# Substitutions in a nanobody against a flavin reductase-like protein

The target is a flavin reductase like domain-containing protein from Candidatus Bipolaricaulota.

Target sequence: MTEIAPWKRFDEVQEQVLHGDGAFLVAMDRDGRPNAMTIGWLQLGTVWGRPVCLVLVRPSRYTHGCIEHSGAFTVNVPLGTMAKELAFCGGRSGRDTDKFAELGLRTIPGKKVPLPVLAGCAVAYECRVVAQAKLLPEGIRDAGIRAKYYPRGDFHTLFFGEIAAAWEIAP

Starting nanobody, numbered sequentially rather than by an antibody scheme: EVQLVESGGGLVQPGRSLTLSCAASGSDYDFAFMGWYRQAPGKQRELVAAILRSGIIYADSVKGRFTISRDNAKNSIYLQMNSLRPEDTALYYCARSVDFSAEDQYWGQGTQVTVSS

This is the structural model for those sequences.
Amino acid sequence: MTEIAPWKRFDEVQEQVLHGDGAFLVAMDRDGRPNAMTIGWLQLGTVWGRPVCLVLVRPSRYTHGCIEHSGAFTVNVPLGTMAKELAFCGGRSGRDTDKFAELGLRTIPGKKVPLPVLAGCAVAYECRVVAQAKLLPEGIRDAGIRAKYYPRGDFHTLFFGEIAAAWEIAP
Amino acid sequence: EVQLVESGGGLVQPGRSLTLSCAASGSDYDFAFMGWYRQAPGKQRELVAAILRSGIIYADSVKGRFTISRDNAKNSIYLQMNSLRPEDTALYYCARSVDFSAEDQYWGQGTQVTVSS
Repeated sequence: MTEIAPWKRFDEVQEQVLHGDGAFLVAMDRDGRPNAMTIGWLQLGTVWGRPVCLVLVRPSRYTHGCIEHSGAFTVNVPLGTMAKELAFCGGRSGRDTDKFAELGLRTIPGKKVPLPVLAGCAVAYECRVVAQAKLLPEGIRDAGIRAKYYPRGDFHTLFFGEIAAAWEIAP
Repeated sequence: EVQLVESGGGLVQPGRSLTLSCAASGSDYDFAFMGWYRQAPGKQRELVAAILRSGIIYADSVKGRFTISRDNAKNSIYLQMNSLRPEDTALYYCARSVDFSAEDQYWGQGTQVTVSS
């Protein structure tokens, strides 16, 4: 894998989450096993003078505890590929299954965080959690957003991941 | 608030066909995922077929035999199941999600499909 500037493929990455089938969010559980979930929301930007991946994870998700435990995550973007794996990964809890073995997800050891990146993805970000925030119900001013995404509560945690490295990964 | 109701399950002989239906009521949101899952006795729930933004996908075990479709006017999705096998015996659930998370999905109560002689 080849190191790239954090914004080199920004437009393609955002298009994958805006109009494609999302990306893989990977973190380590307490047993030292990697866990993956599918995300459809990813913000890339500058916060505190640092390049940041901002990801949103519901507290009810297995990955939420994994990120809090490991203090790190990777974001893995399959530009126009792996739709089946994204769909199957999104439909399973890491609590109950080894998604990596079941889906045949191939891994490459991360170089900046103790987590894998996914070899089938075209772009990967290794991130250290530098902050988190809870989305407060009273902070959601748009009633349509509250009704559509939070009819049962479970408001997302925002994890601010400073990008320690960004990678292009050859097929 | 969104309610999903499956129908069309039953007992059928191997080699026969069934069509499952899933109608949604309540708020009509733009869902990122609409699909069918099944759970056989003693197994975990597995994805069978889904309509994604990029297109339609199928589990390998049903590809070529099952077809998922949608009718937006009726706010419904369907699963046409041909050449049914005993291994297709399961409780079938429809699901819809506003993001790509199973834990945030709306689920139906399920409809039983039993394939035996």

All structures and binding outcomes here come from prediction, not from measurement.

## 1. D30A

Q: The nanobody's Asp30, in CDR1, hydrogen-bonds through its backbone to target Lys148. What does D30A do?

A: Predicted binding is about the same, so the starting design remains the parent, the best so far. Ala30 keeps the bond, which needs no particular side chain.

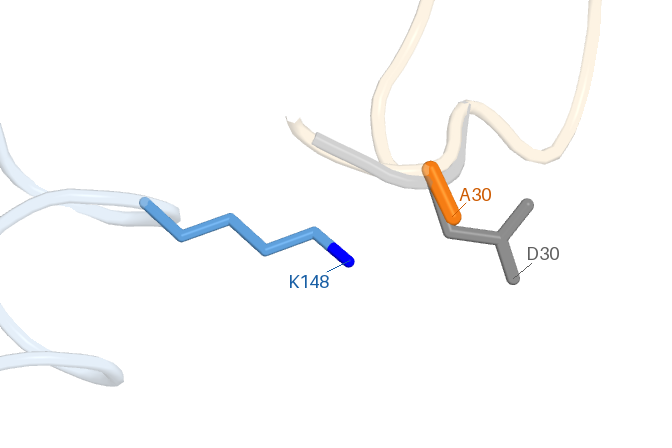
D30A near target Lys148, with the old side chain gray, the new one orange and the target blue. Here and below, any dashes link polar atoms that lie close in one sampled model; only those that persist from model to model count as bonds in the text.

## 2. A102S

Q: Ala102 in CDR3 lies against target Gly91 and shares a backbone hydrogen bond with Gly90. How does A102S fare?

A: Expected affinity hardly moves, and the parent stays. Ser102 keeps both contacts and adds packing and a hydrogen bond with target Arg92, perhaps only repaying the cost of taking its hydroxyl out of water.

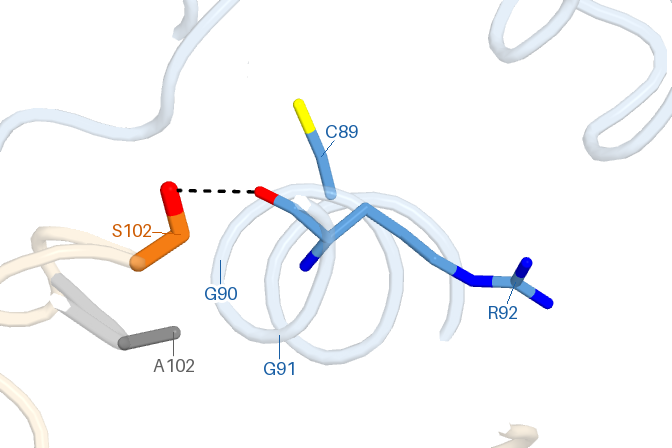
A102S beside target Gly90, Gly91 and Arg92.

## 3. E103D

Q: Glu103 in CDR3 forms salt bridges with target Arg61 and Arg95 and a hydrogen bond with Ser93. What follows from E103D?

A: The substitution is predicted to boost binding and is carried forward. Of those partners, Asp103 keeps only Arg61, but nanobody Tyr58 and Asp99 gain contacts, and Asp104 no longer sits near the like charge of target Asp154. The shorter acid may let the interface settle more favorably.

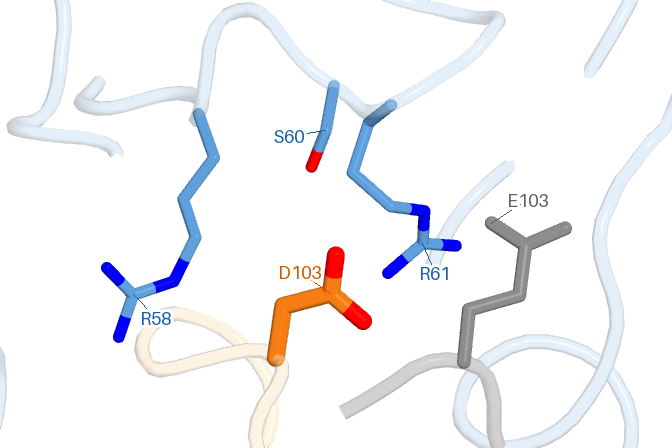
E103D near target Arg58, Ser60 and Arg61, with the old binder laid onto the new pose.

## 4. I57L

Q: Ile57 in CDR2 rests against target Lys84. Does its isomer, introduced by I57L, behave differently?

A: Leucine is expected to reduce affinity and is not kept. It still touches Lys84, but nanobody Leu52 loses target Ala87, and Tyr58 loses its backbone bond. Moving the side chain's branch point probably disturbs these neighbors.

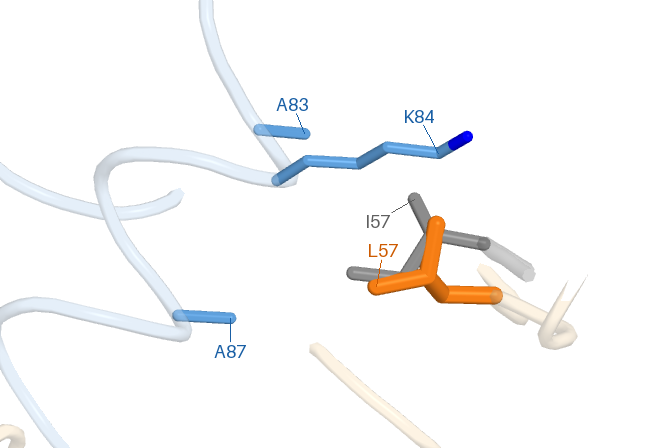
I57L beside target Ala83, Lys84 and Ala87.

## 5. Y58W

Q: The backbone of Tyr58 in CDR2 hydrogen-bonds to target Lys84. What is the effect of Y58W?

A: Predicted binding stays level, and the parent stands. Trp58 makes the same backbone bond, so the choice of ring seems to matter little.

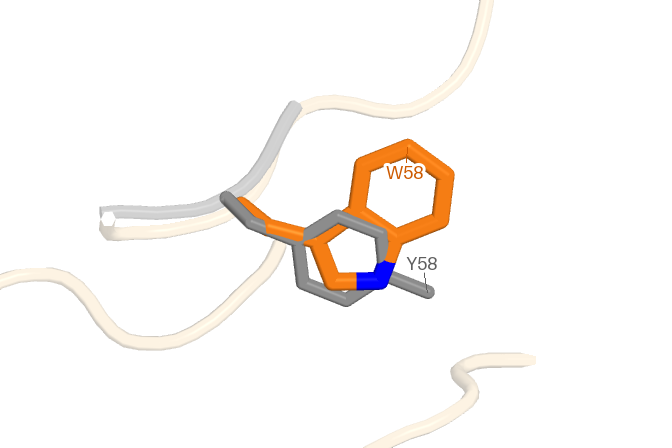
Y58W, with no target residue close enough to be drawn.

## 6. L52F

Q: Leu52 in CDR2 contacts target Asp21, Ala83 and Ala87. How does the L52F candidate compare?

A: Phenylalanine is predicted to diminish binding, so leucine stays. The ring trades target Ala83 for Leu86, and nanobody Tyr58 loses its bond to target Lys84. The extra bulk may shift CDR2 along this helix.

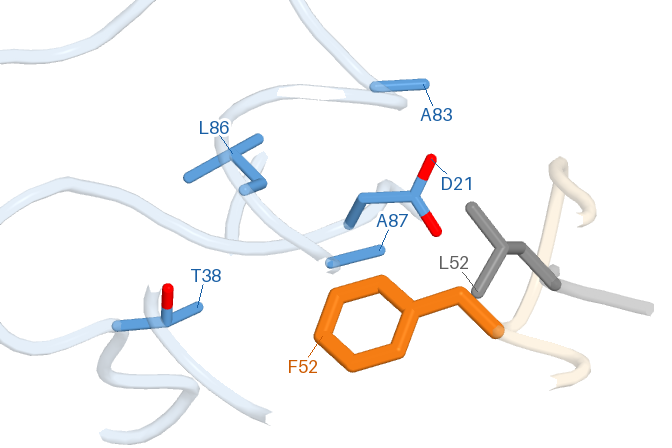
L52F among target Asp21, Ala83, Leu86 and Ala87.

## 7. R53E

Q: Arg53 in CDR2 makes a backbone hydrogen bond to target Asp21. What happens when R53E reverses its charge?

A: The reversal is expected to reduce affinity and is dropped. Glu53 touches target His19 but lacks the backbone bond, and nanobody Leu52 loses its helix contacts. An acid may also be unwelcome so near Asp21.

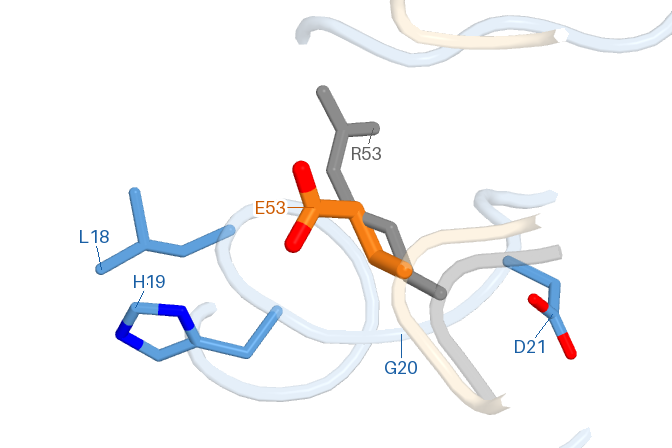
R53E beside target His19, Gly20 and Asp21.

## 8. A102G

Q: In the current parent, Ala102 touches target Trp41 and Tyr149, and its backbone bonds to Arg58. What does A102G do?

A: Removing the methyl group is predicted to diminish binding, and alanine is retained. Gly102 merely grazes target Arg61 and Gly90. Since serine was tolerated in the earlier parent, a small side chain probably helps to fill space or steady the loop.

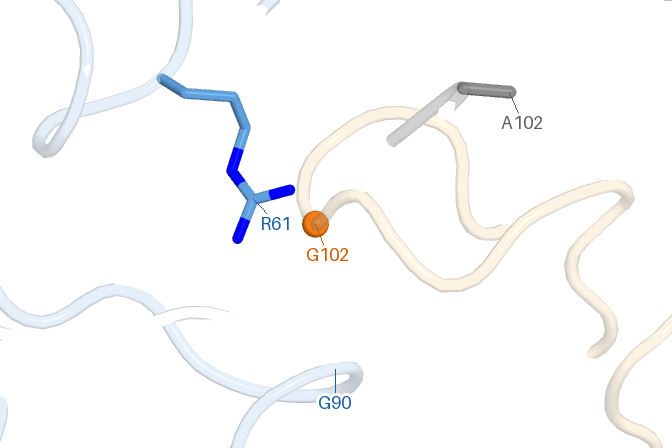
A102G near target Arg61 and Gly90, with the old binder laid onto the new pose.

## 9. R53I

Q: R53I puts a hydrophobic residue in place of Arg53, whose backbone bonds to target Asp21. What results?

A: This candidate is set aside, as isoleucine is expected to reduce affinity. Ile53 lies against target His19 and Gly20 without the backbone bond. Glutamate lost that bond too, suggesting that more than charge repulsion is involved.

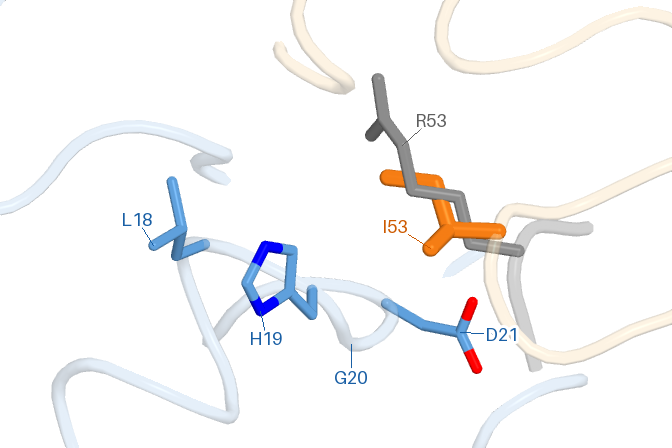
R53I beside target His19, Gly20 and Asp21.

## 10. F100P

Q: Phe100 in CDR3 sits against target Thr38 and Ile39, in a strand, and Gly90. How does F100P fare?

A: Proline is expected to enhance affinity, and this candidate becomes the parent. Pro100 contacts target Asp21 and Gly40, while nanobody Arg53 gains a hydrogen bond to the backbone of target Gly20. Proline's ring restricts the backbone and may hold CDR3 in a shape that fits.

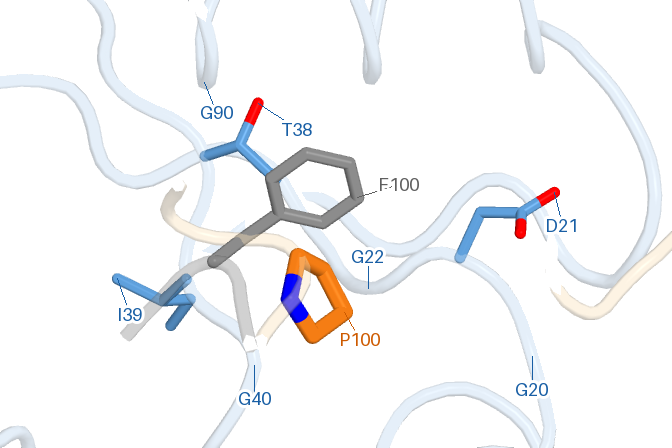
F100P among target Asp21, Thr38, Ile39, Gly40 and Gly90.

## 11. D104S

Q: Asp104 in CDR3 forms salt bridges with target Arg58 and Arg152. What comes of D104S?

A: Predicted affinity is essentially unchanged, so the parent stays. Ser104 replaces the bridges with a hydrogen bond to Arg58, which suggests that they contribute little net benefit.

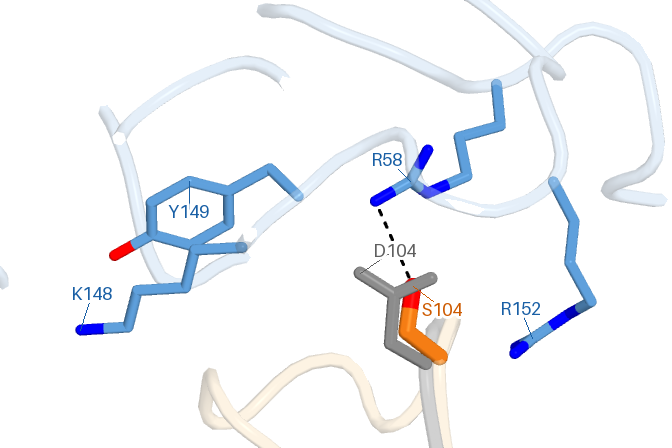
D104S near target Arg58, Tyr149 and Arg152.

## 12. P100S

Q: The nanobody's Pro100 touches target Asp21 and Gly40. What does the small, polar replacement P100S do?

A: It is predicted to diminish binding and is discarded. Ser100 only brushes the target, and nanobody Arg53 loses its bond to target Gly20. Serine probably supplies neither proline's packing nor its rigidity.

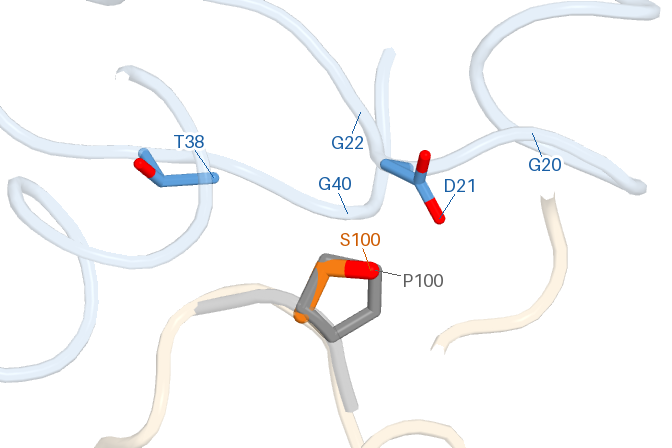
P100S near target Gly20, Asp21 and Gly40.

## 13. P100L

Q: P100L offers a larger aliphatic side chain where Pro100 meets target Asp21 and Gly40. How does it compare?

A: Leucine is expected to reduce affinity sharply, so proline remains. Leu100 touches the same residues, but nanobody Arg53 loses target Gly20 and Leu52 loses target Ala83. With phenylalanine and serine also behind proline, its compact, constrained shape seems to count for more than hydrophobicity.

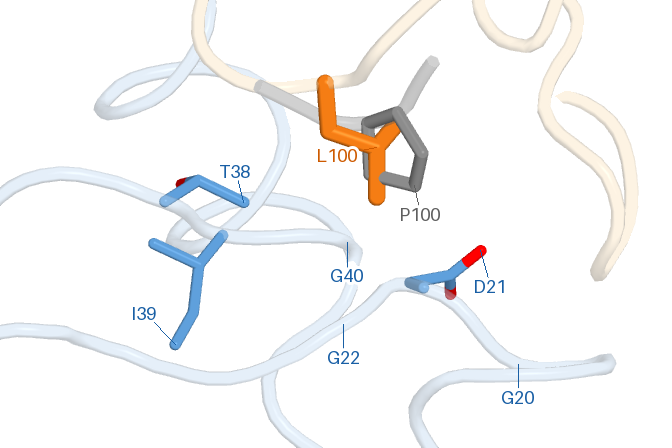
P100L near target Asp21, Thr38 and Gly40.

## 14. D99F

Q: Asp99 in CDR3 touches and hydrogen-bonds to target Trp41. What is the effect of D99F?

A: The substitution is predicted to diminish binding and is not adopted. Phe99 lies against target Trp41 and Tyr149, but the hydrogen bond goes, and nanobody Arg53 loses its bonds to target Gly20 and Asp21. Aromatic packing apparently cannot make up for these losses.

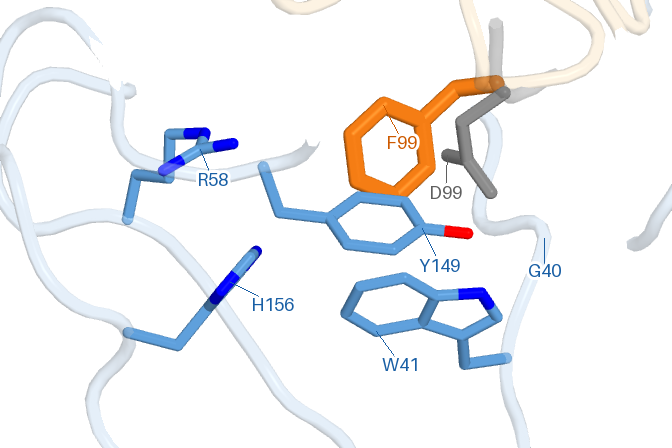
D99F among target Trp41, Arg58 and Tyr149.

## 15. Y29F

Q: Tyr29 in CDR1 leans on target Lys148, in a helix. What happens when Y29F removes its hydroxyl?

A: The change is expected to reduce affinity greatly, and tyrosine stays. Phe29 still touches Lys148, while nanobody Asp99, Ser101 and Asp104 lose polar contacts. The contacts at position 29 itself do not explain so large an effect.

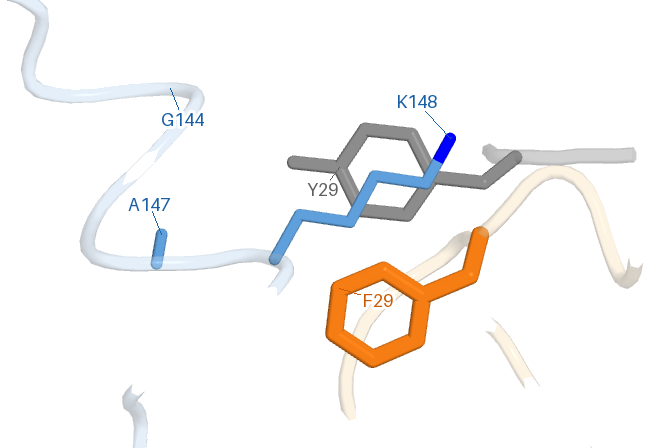
Y29F beside target Gly144, Ala147 and Lys148.

## 16. R53K

Q: The nanobody's Arg53 now rests on target His19 and Gly20 and hydrogen-bonds to Gly20 and Asp21. What does R53K do?

A: Lysine is predicted to diminish binding severely, so arginine is kept. Lys53 makes only glancing contact, and nanobody Pro100 loses target Asp21. Taken with glutamate and isoleucine, this suggests that the site favors arginine's shape and hydrogen-bonding reach, beyond positive charge alone.

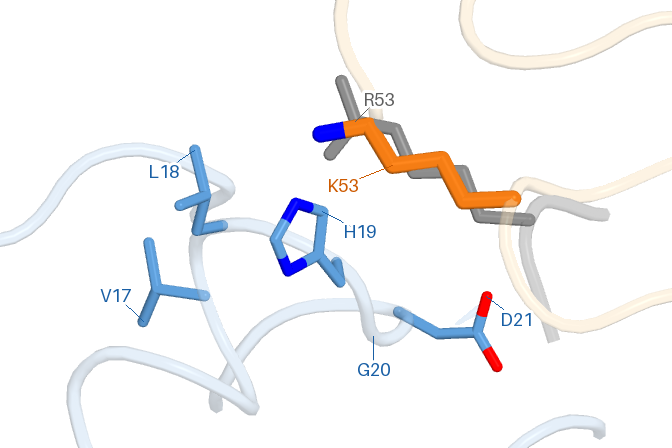
R53K beside target Leu18, His19, Gly20 and Asp21.

## 17. S101T

Q: Ser101 in CDR3 bonds through its backbone to target Arg61. How does S101T fare?

A: Threonine is expected to reduce affinity, and the parent stands. Thr101 loses the bond and just skims target Thr38, while nanobody Asp103 and Asp104 lose salt bridges. The added methyl may distort the loop.

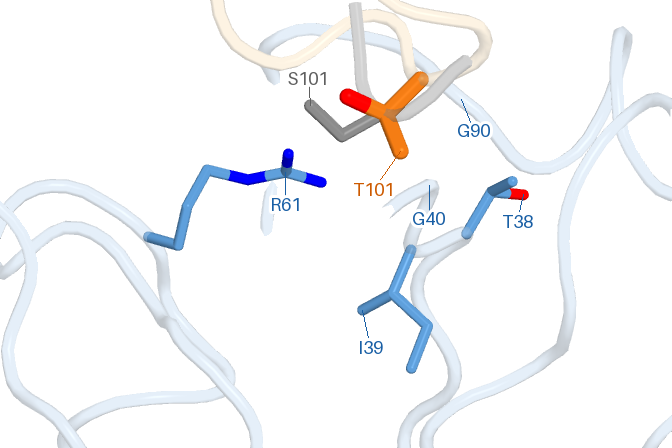
S101T near target Thr38, Arg61 and Gly90.

## 18. I57V

Q: Ile57 in CDR2 contacts target Lys84. What follows when I57V shortens it?

A: Valine is predicted to boost binding and is carried forward. Val57 touches both target Ala83 and Lys84, although nanobody Tyr58 loses its backbone bond. Unlike leucine, valine keeps the branch next to the backbone, and its smaller size may fit the helix more closely.

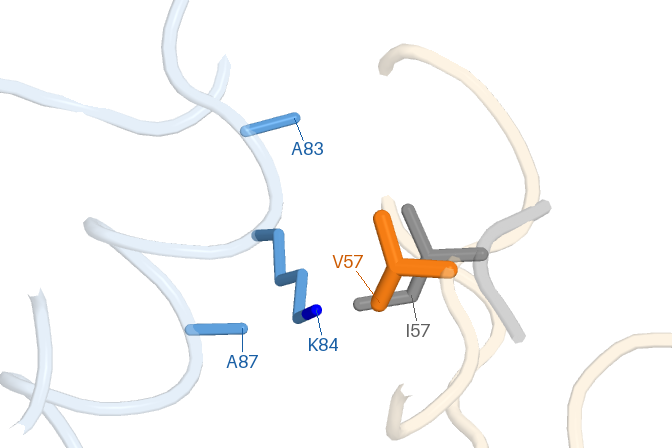
I57V beside target Ala83, Lys84 and Ala87.

## What this target wants from a binder

The best design combines I57V, F100P and E103D, which together are expected to enhance affinity greatly over the start.

Final nanobody: EVQLVESGGGLVQPGRSLTLSCAASGSDYDFAFMGWYRQAPGKQRELVAAILRSGIVYADSVKGRFTISRDNAKNSIYLQMNSLRPEDTALYYCARSVDPSADDQYWGQGTQVTVSS

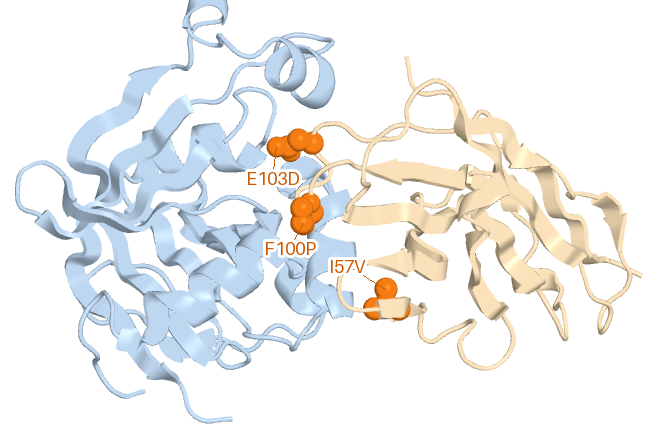
The final complex, with the target pale blue, the binder pale orange and the side chains from I57V, F100P and E103D as orange spheres.

In CDR2, the predictions favor modest aliphatic side chains, Leu52 and Val57, against the target helix bearing Ala83, Lys84 and Ala87. They also favor Arg53 against target His19 to Asp21. Nanobody Ser54, Leu47 and Asp60 contact target Asp21, Phe88 and Lys84 respectively, but these positions are untested.

In CDR3, they favor Asp99 beside target Trp41, a rigid Pro100, Ser101 and a small side chain at 102, followed by the short acid Asp103 paired with target Arg58 and Arg61. In CDR1, they favor Tyr29 with its hydroxyl intact. Nanobody positions 30, 58 and 104 tolerate the substitutions tried.

The predictions disfavor added bulk at nanobody positions 52 and 99 to 101, leucine at 57, serine at 100 and glycine at 102. Conservative substitutions also call for care, since Y29F and R53K bring some of the largest predicted losses.